Researcher: The target is a plasmid stabilization protein from unclassified Acidobacteriota: MNVSEPASLELTEAVRWYEERRPGWGSRLFDSVTDALTLIEAYSEIGSVRQGPFSARQFRVRGFPYVIVYRVRSDDIYVVAVAHTSRRPGYWSHRD

The starting nanobody, numbered sequentially like the target, is: EVQLVESGGGLVQAGGSLRLSCVASGIITDNNVLAWYRQPPGNERDWVATIFHLTLLYADSVKGRFTVSRDNAKNTLYLQMNSLEPEDTATYYCWDKGRDIWGQGTLVTVSS

Predicted structure:
């Protein structure tokens, strides 16, 4: 599994944002995201196929308004985004 | 089976610094969720810090004083501890979340 730099930064920002609002909530978001990544690593087709110009999948983060956007490549899984559900659909579509 | 071994603990005066190491017998990558915990004498194990890719998390009690890092080429997790206080006295453990394995711990004693 390869997590893109933009996705890593989105995770870091999300963790900081929740931790600033309530101590311990950044850690809870982090755990939910890393649990989702573990499931995606084990079951690469678990996420829903997203319609659009890219063949990407989405998997919801339990308990938080985030989705993991990822692609299944020939020999790995590429995490494109850790996307807040309020953001413009497909804003990540130009990411490699 | 992968094992974790901590080192670098010892006796240090308040205000001092120590650097802890945790060496894995197997490969670690950015995809490993690695953490430091500590157990003060007579108390439960408390979370200290976690590292995963670009995300670094710290307990409030250590923010600004402790820094977690890793060197994947050496299969090693680090904890740099600065401005140590007597309340930091504990046995420090490293943890790999994905493998659910713990090191045996290294004792840090901070004297006033």
């Amino acid at each position: 599994m390869n997590v893109s730099e933009p996705a890593s930064l989105e995770l870091t920002e999300a963790v900081r944002w929740y931790e600033e609002r309530r101590p311990g909530w950044g850690s809870r978001l982090f755990d939910s995201v890393t649990d989702a990544l573990t499931l995606i690593e084990a079951y690469s087709e678990i996420g829903s196929v997203r319609q659009g110009p890219f063949s990407a999948r989405q998997f919801r983060v339990r308990g938080f308004p985030y989705v993991i956007v990822y692609r299944v490549r020939s020999d790995d899984i590429y995490v494109v985004a850790v996307a807040h559900t309020s953001r413009r659909p497909g804003y990540w579509s130009h990411r490699d | 089976e992968v094992q974790l071994v901590e080192s670098g603990g010892g006796l240090v005066q308040a205000g001092g610094s120590l650097r802890l190491s945790c060496v894995a017998s197997g490969i670690i990558t950015d995809n490993n969720v690695l953490a430091w915990y500590r157990q003060p004498p007579g108390n439960e194990r408390d979370w200290v810090a976690t590292i995963f890719h670009l995300t670094l998390l710290y307990a409030d009690s250590v923010k600004g004083r402790f820094t977690v890092s890793r060197d994947n080429a050496k299969n090693t997790l680090y904890l740099q501890m600065n401005s140590l206080e007597p309340e930091d006295t504990a046995t420090y453990y490293c943890w790999d979340k994905g493998r659910d394995i713990w090191g045996q711990g290294t004792l840090v004693t901070v004297s006033s």

Modeller: All structures and outcomes here are a model's predictions, unverified by measurement.

Researcher: In the binder's CDR2, L54 rests on target S8 and L9, while T55 hydrogen-bonds to T12 and touches V15 and F30. Does L54Q with T55A weaken or strengthen the predicted association?

Modeller: It weakens it, leaving no reliable pose. Glutamine makes a greasy contact polar and alanine lacks the hydroxyl, so either swap could be responsible.

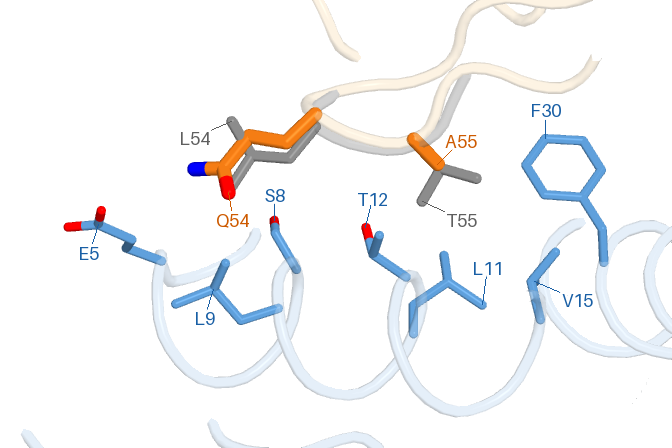
L54Q and T55A, overlaid on the earlier pose near S8, L9 and T12, with old side chains gray, new ones orange and target residues blue. Throughout, dashed lines are the polar contacts of just the one model drawn; the text goes by what most predictions agree on, which may be fewer bonds.

Researcher: Binder V33, in CDR1, sits against target F30 and T34. Predict the consequence of V33W for engagement.

Modeller: Probably much weaker engagement. The model cannot place this mutant confidently, perhaps because tryptophan is too bulky for a space against the helix that fits valine.

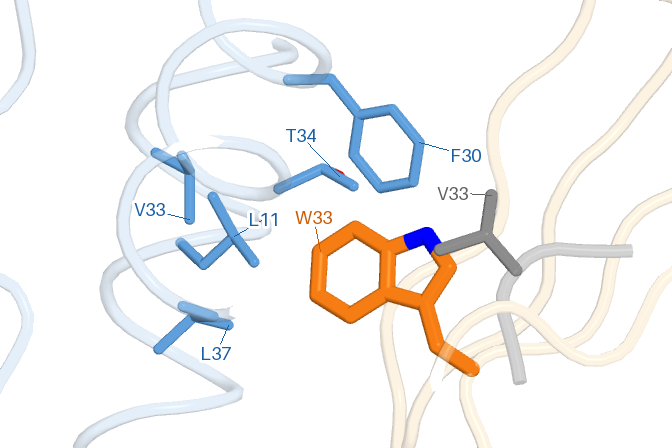
V33W near target F30 and T34.

Researcher: I only have budget for better binders. Does F52M with L54N qualify? Binder F52 covers target L11, F30, T34 and L37, and L54 meets S8 and L9.

Modeller: It doesn't; predicted binding drops sharply, with no dependable pose. Flexible methionine and polar asparagine may both pack poorly here, but their effects can't be separated.

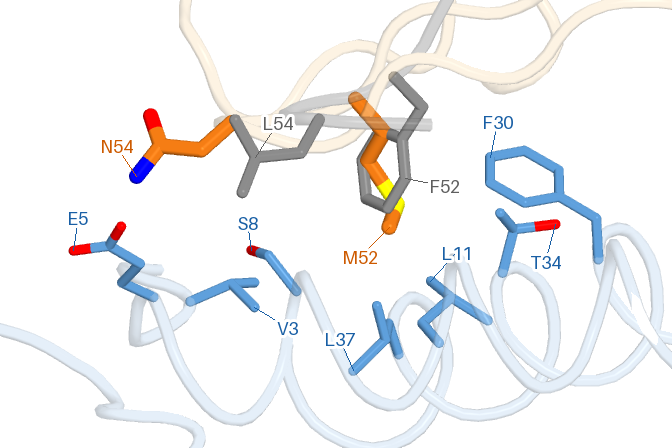
F52M and L54N near target S8, L11 and F30.

Researcher: Binder F52, T55 and L57 all touch target F30. Do F52L, T55I and L57E together weaken or strengthen association?

Modeller: They weaken it greatly in the prediction, and the pose is uncertain. Isoleucine cannot hydrogen-bond to target T12, and glutamate brings charge to a hydrophobic patch, though no single swap can be blamed.

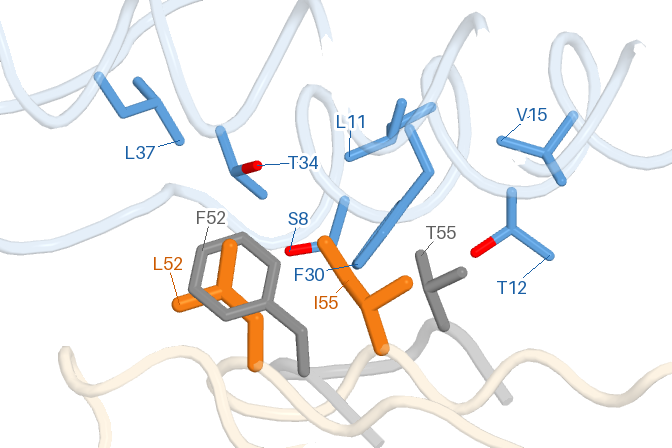
T55I and F52L near target T12, F30 and L37.

Researcher: What should T50S, T55N and K97R do? Binder T50 touches target F30 and T55 bonds to T12. In CDR3, K97 hydrogen-bonds to target T34 and forms a salt bridge with D35.

Modeller: Probably weaken engagement, and no convincing pose emerges. The swaps preserve polarity or charge but alter shape, which may matter at one or more of these positions.

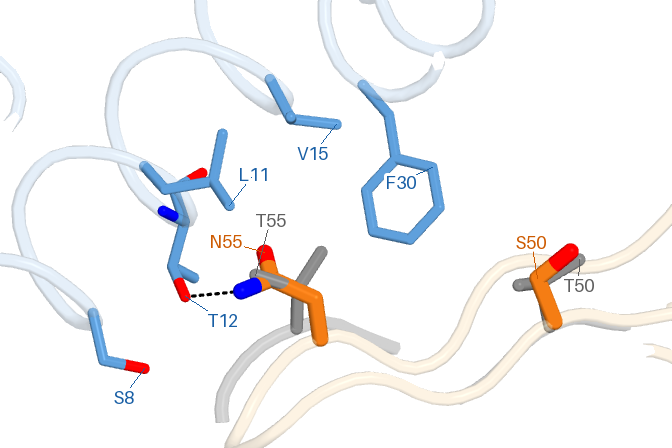
T55N and T50S near target T12, V15 and F30.

Researcher: Is L54P with K97R worth funding? It changes the binder's contacts with target S8 and L9, and with T34 and D35.

Modeller: No; expected binding falls steeply, without a trustworthy pose. Proline could distort CDR2 and arginine may not fit where lysine does, but neither swap is isolated.

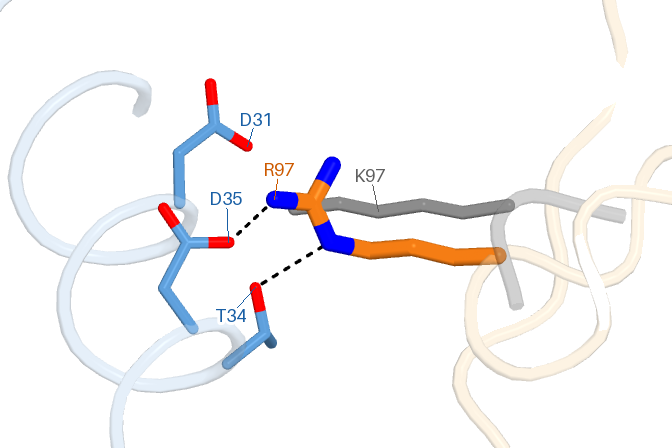
K97R near target D31, T34 and D35.

Researcher: Does F52W weaken or strengthen the binder's hold, given that F52 lies on target L11, F30, T34 and L37?

Modeller: Neither, by the prediction, so the parent sequence stays. Tryptophan keeps L11 and F30 and trades T34 and L37 for V3 and S8, apparently an even exchange.

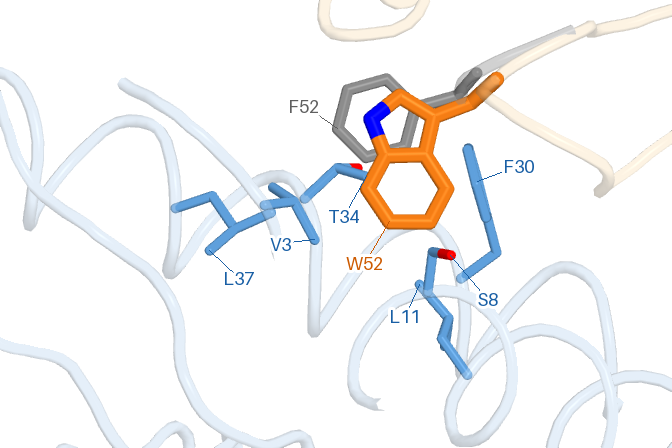
F52W near target V3, S8, L11 and F30.

Researcher: Binder T50 touches target F30, while L56 has no steady contact. Predict the consequence of T50A with L56I.

Modeller: Probably much stronger engagement, and this mutant becomes the parent sequence. A50 still touches F30, I56 stays off the target, and binder K97 gains packing against D35. Those small changes don't explain so large a gain, or show which swap supplies it.

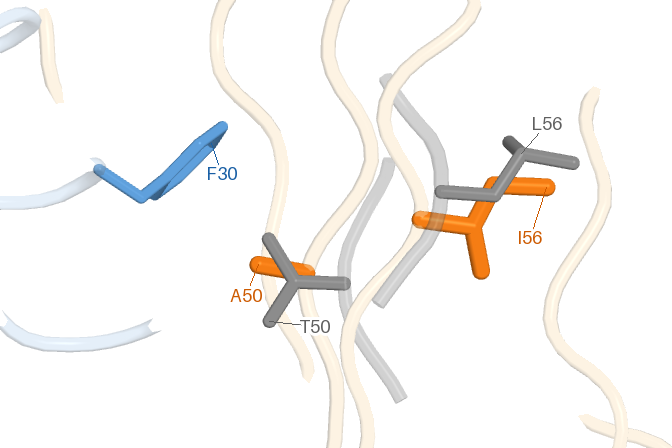
T50A and L56I, with target F30.

Researcher: Does T55S earn a place in my budget? Binder T55 bonds to target T12 and leans on V15 and F30.

Modeller: It doesn't; predicted binding goes down. Serine still hydrogen-bonds to T12 and touches F30, but loses V15. Threonine's methyl group seems to supply useful packing.

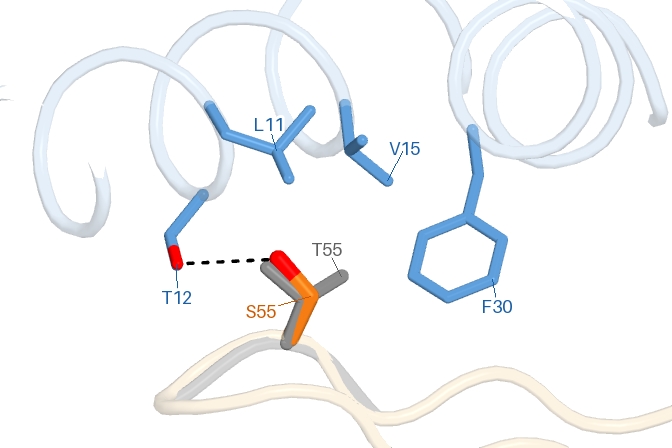
T55S near target T12, V15 and F30.

Researcher: Do T29N, A50R and D100Q together weaken or strengthen association? Of these binder residues, only A50 steadily touches the target, at F30.

Modeller: They strengthen it in the model, and all are carried forward. R50 keeps F30, hydrogen-bonds to target S27 and forms a salt bridge with D31. Binder L54 gains a backbone hydrogen bond to S8. N29 and Q100 make no steady contact, so arginine is the plausible contributor, though it isn't tested alone.

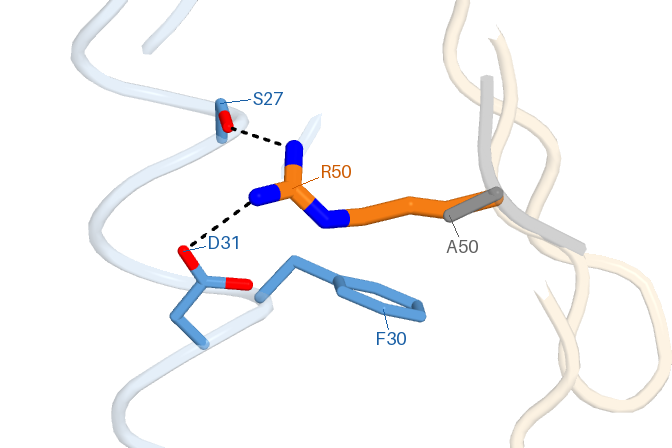
A50R near target S27, F30 and D31.

Researcher: Binder N31 now hydrogen-bonds to target M1 and N2, F52 spans V3, L11, F30, T34 and L37, and L57 touches V15, S27 and F30. What do you predict for N31T, F52M and L57H?

Modeller: Probably far weaker engagement, with no reliable pose. Threonine may not reach the target's N-terminus, and histidine may be too polar beside V15 and F30. Methionine's share is unclear.

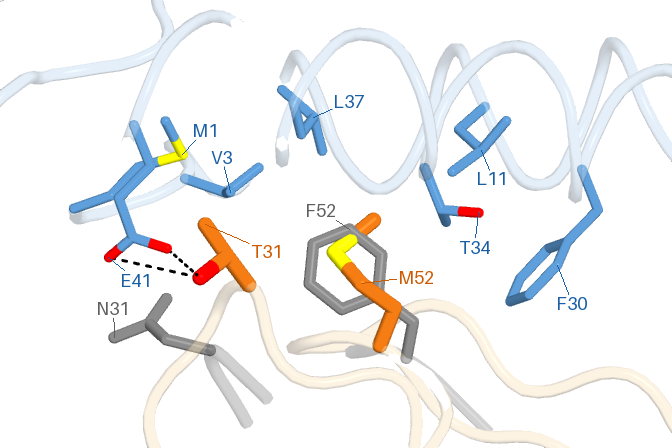
F52M and N31T near target M1, V3 and F30.

Researcher: In this parent sequence, T55 packs against target L11, V15 and F30 and bonds to T12. Does T55S qualify for funding here?

Modeller: No; computed binding declines. Serine retains T12 and F30 but gives up L11 and V15. Binder L54 picks up T12 but loses its backbone bond to S8. The missing methyl probably loosens the loop's fit.

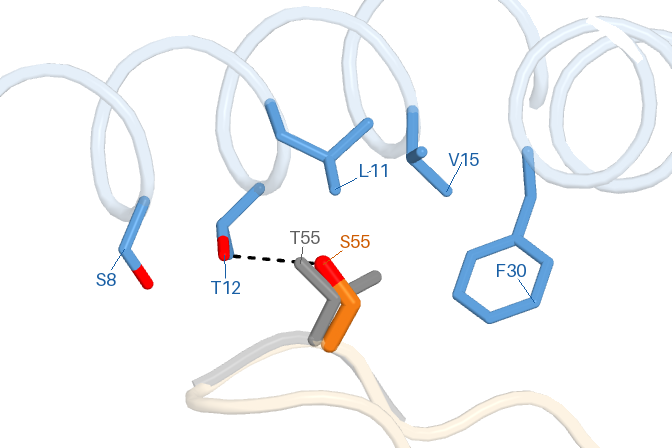
T55S near target L11, T12, V15 and F30.

Researcher: Does F52L alone weaken or strengthen association? The binder's ring covers target V3, L11, F30, T34 and L37.

Modeller: It strengthens the predicted association and joins the parent sequence. Leucine touches only F30. Binder H53 moves from target V3 to E5, and N31 packs against M1 and N2 while losing its bond to M1's backbone. The contacts don't readily explain the gain, although a smaller side chain may let the loop settle better. It also suggests that the earlier mutant with F52L, T55I and L57E suffers from its other swaps.

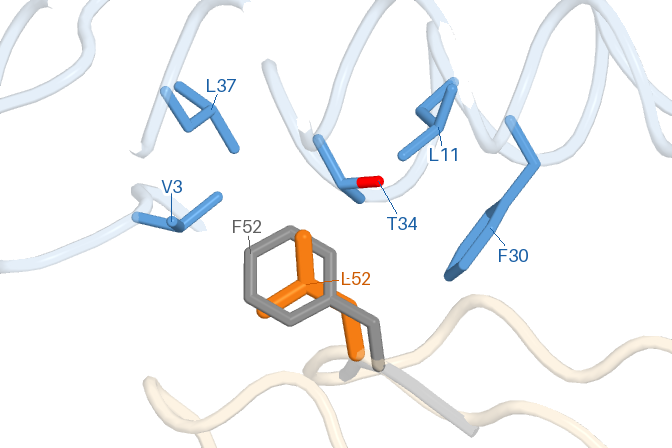
F52L near target L11, F30 and L37.

Researcher: Binder T55 now bonds to target T12 and the backbones of S8 and T12, and packs against L11, T12 and F30. Predict the consequence of T55S alongside L52.

Modeller: Probably much weaker engagement. Serine keeps the bonds to T12 and touches L11 and F30, but loses the S8 bond and the packing on T12. Threonine's branched shape may both fill the space and aim the hydroxyl.

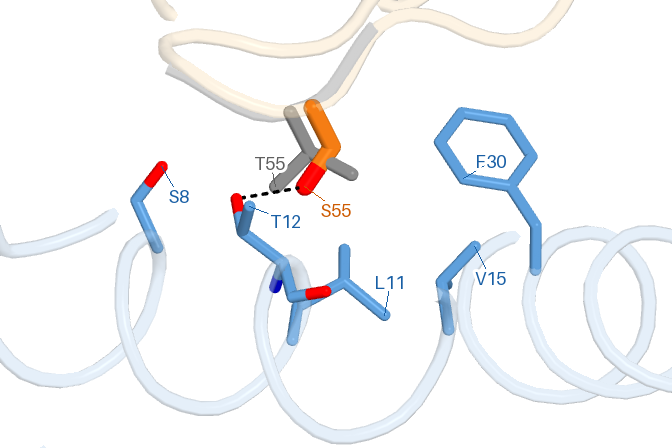
T55S near target S8, L11, T12 and F30.

Researcher: Binder L57 lies against target V15, S27 and F30. Should my budget cover L57G?

Modeller: No; predicted binding drops a long way. Glycine makes no steady contact, binder L54 loses its packing on S8, and T55 loses its bond to T12's backbone. Leucine likely braces the loop as well as covering a hydrophobic surface.

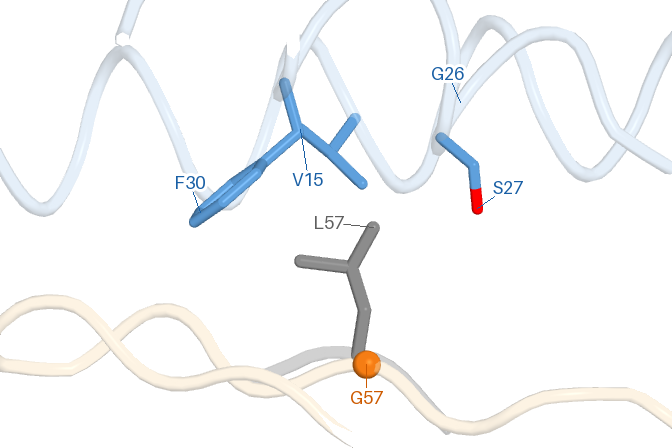
L57G near target V15, S27 and F30.

Researcher: Do L52F, T55S and L57G together weaken or strengthen association? All these binder positions touch target F30, with T55 also holding S8, L11 and T12, and L57 meeting V15 and S27.

Modeller: They weaken it severely in the model. F52 regains L11, T34 and L37, but S55 keeps only F30 and G57 has no steady contact. Binder R50 loses its salt bridge, and H53 leaves E5 and S8 for V3. Each swap on its own goes in the less favored direction, so their costs may accumulate.

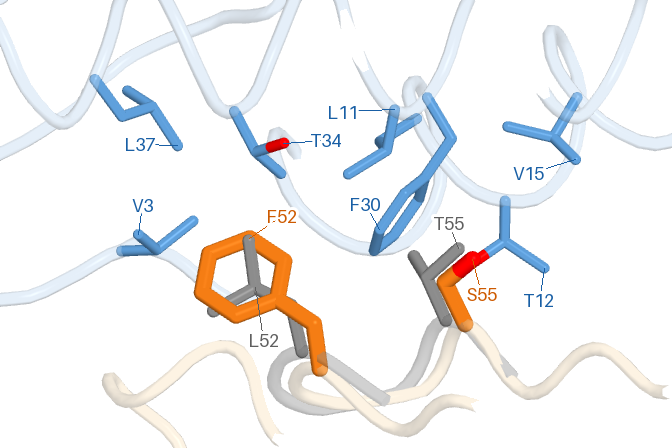
L52F and T55S near target L11, T12 and F30.

Researcher: Binder R50 engages target S27, F30 and D31, while I51 only grazes F30. What follows from R50L with I51R?

Modeller: Probably far weaker engagement, and the pose becomes uncertain. Leucine cannot make the salt bridge. Position 51 usually faces into a nanobody's core, where arginine could disturb the fold, so either swap may be responsible.

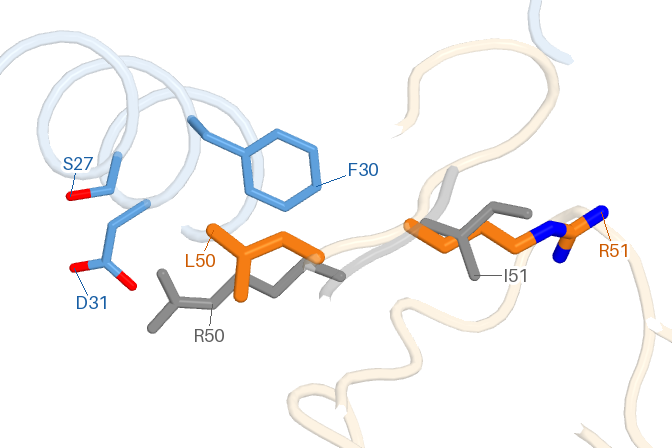
R50L and I51R near target S27, F30 and D31.

Researcher: Which design comes out best overall?

Modeller: The one carrying T29N, T50R, F52L, L56I and D100Q, which has a confident modelled interface and is predicted to bind far better than the start: EVQLVESGGGLVQAGGSLRLSCVASGIINDNNVLAWYRQPPGNERDWVARILHLTILYADSVKGRFTVSRDNAKNTLYLQMNSLEPEDTATYYCWDKGRQIWGQGTLVTVSS

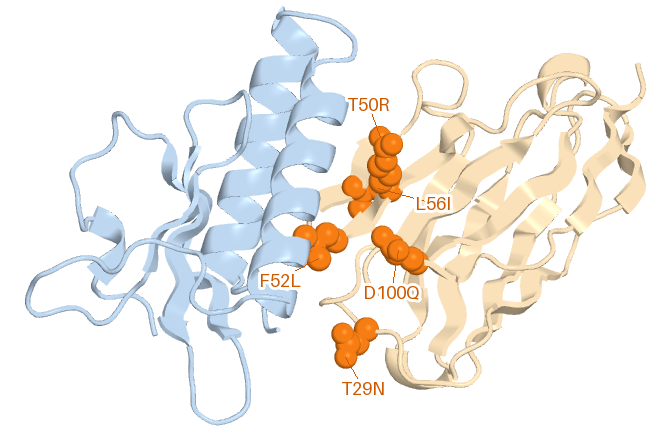
The final complex, with the target pale blue, the binder pale orange and side chains that differ from the start as orange spheres.

Researcher: What does this target want from a binder?

Modeller: The predictions favor closely fitting packing around target F30, with polar contacts at the edges. Binder V33, L52 and L57 supply moderately sized hydrophobic side chains. At 52, leucine beats phenylalanine despite touching less. Threonine at 55 has the firmest support, combining packing with hydrogen bonds to target T12 and S8. Binder H53 and L54 rest on the helix around E5 and S8, while N31 meets the target's N-terminus. Positive charges at binder R50 and K97 complement target D31 and D35, although no mutant isolates their value.

The predictions argue against tryptophan at binder position 33, serine at 55 and glycine at 57. Polar residues or proline at 54, polar residues at 57, methionine at 52 and arginine at 51 or 97 also look unfavorable, but that evidence comes only from combined swaps.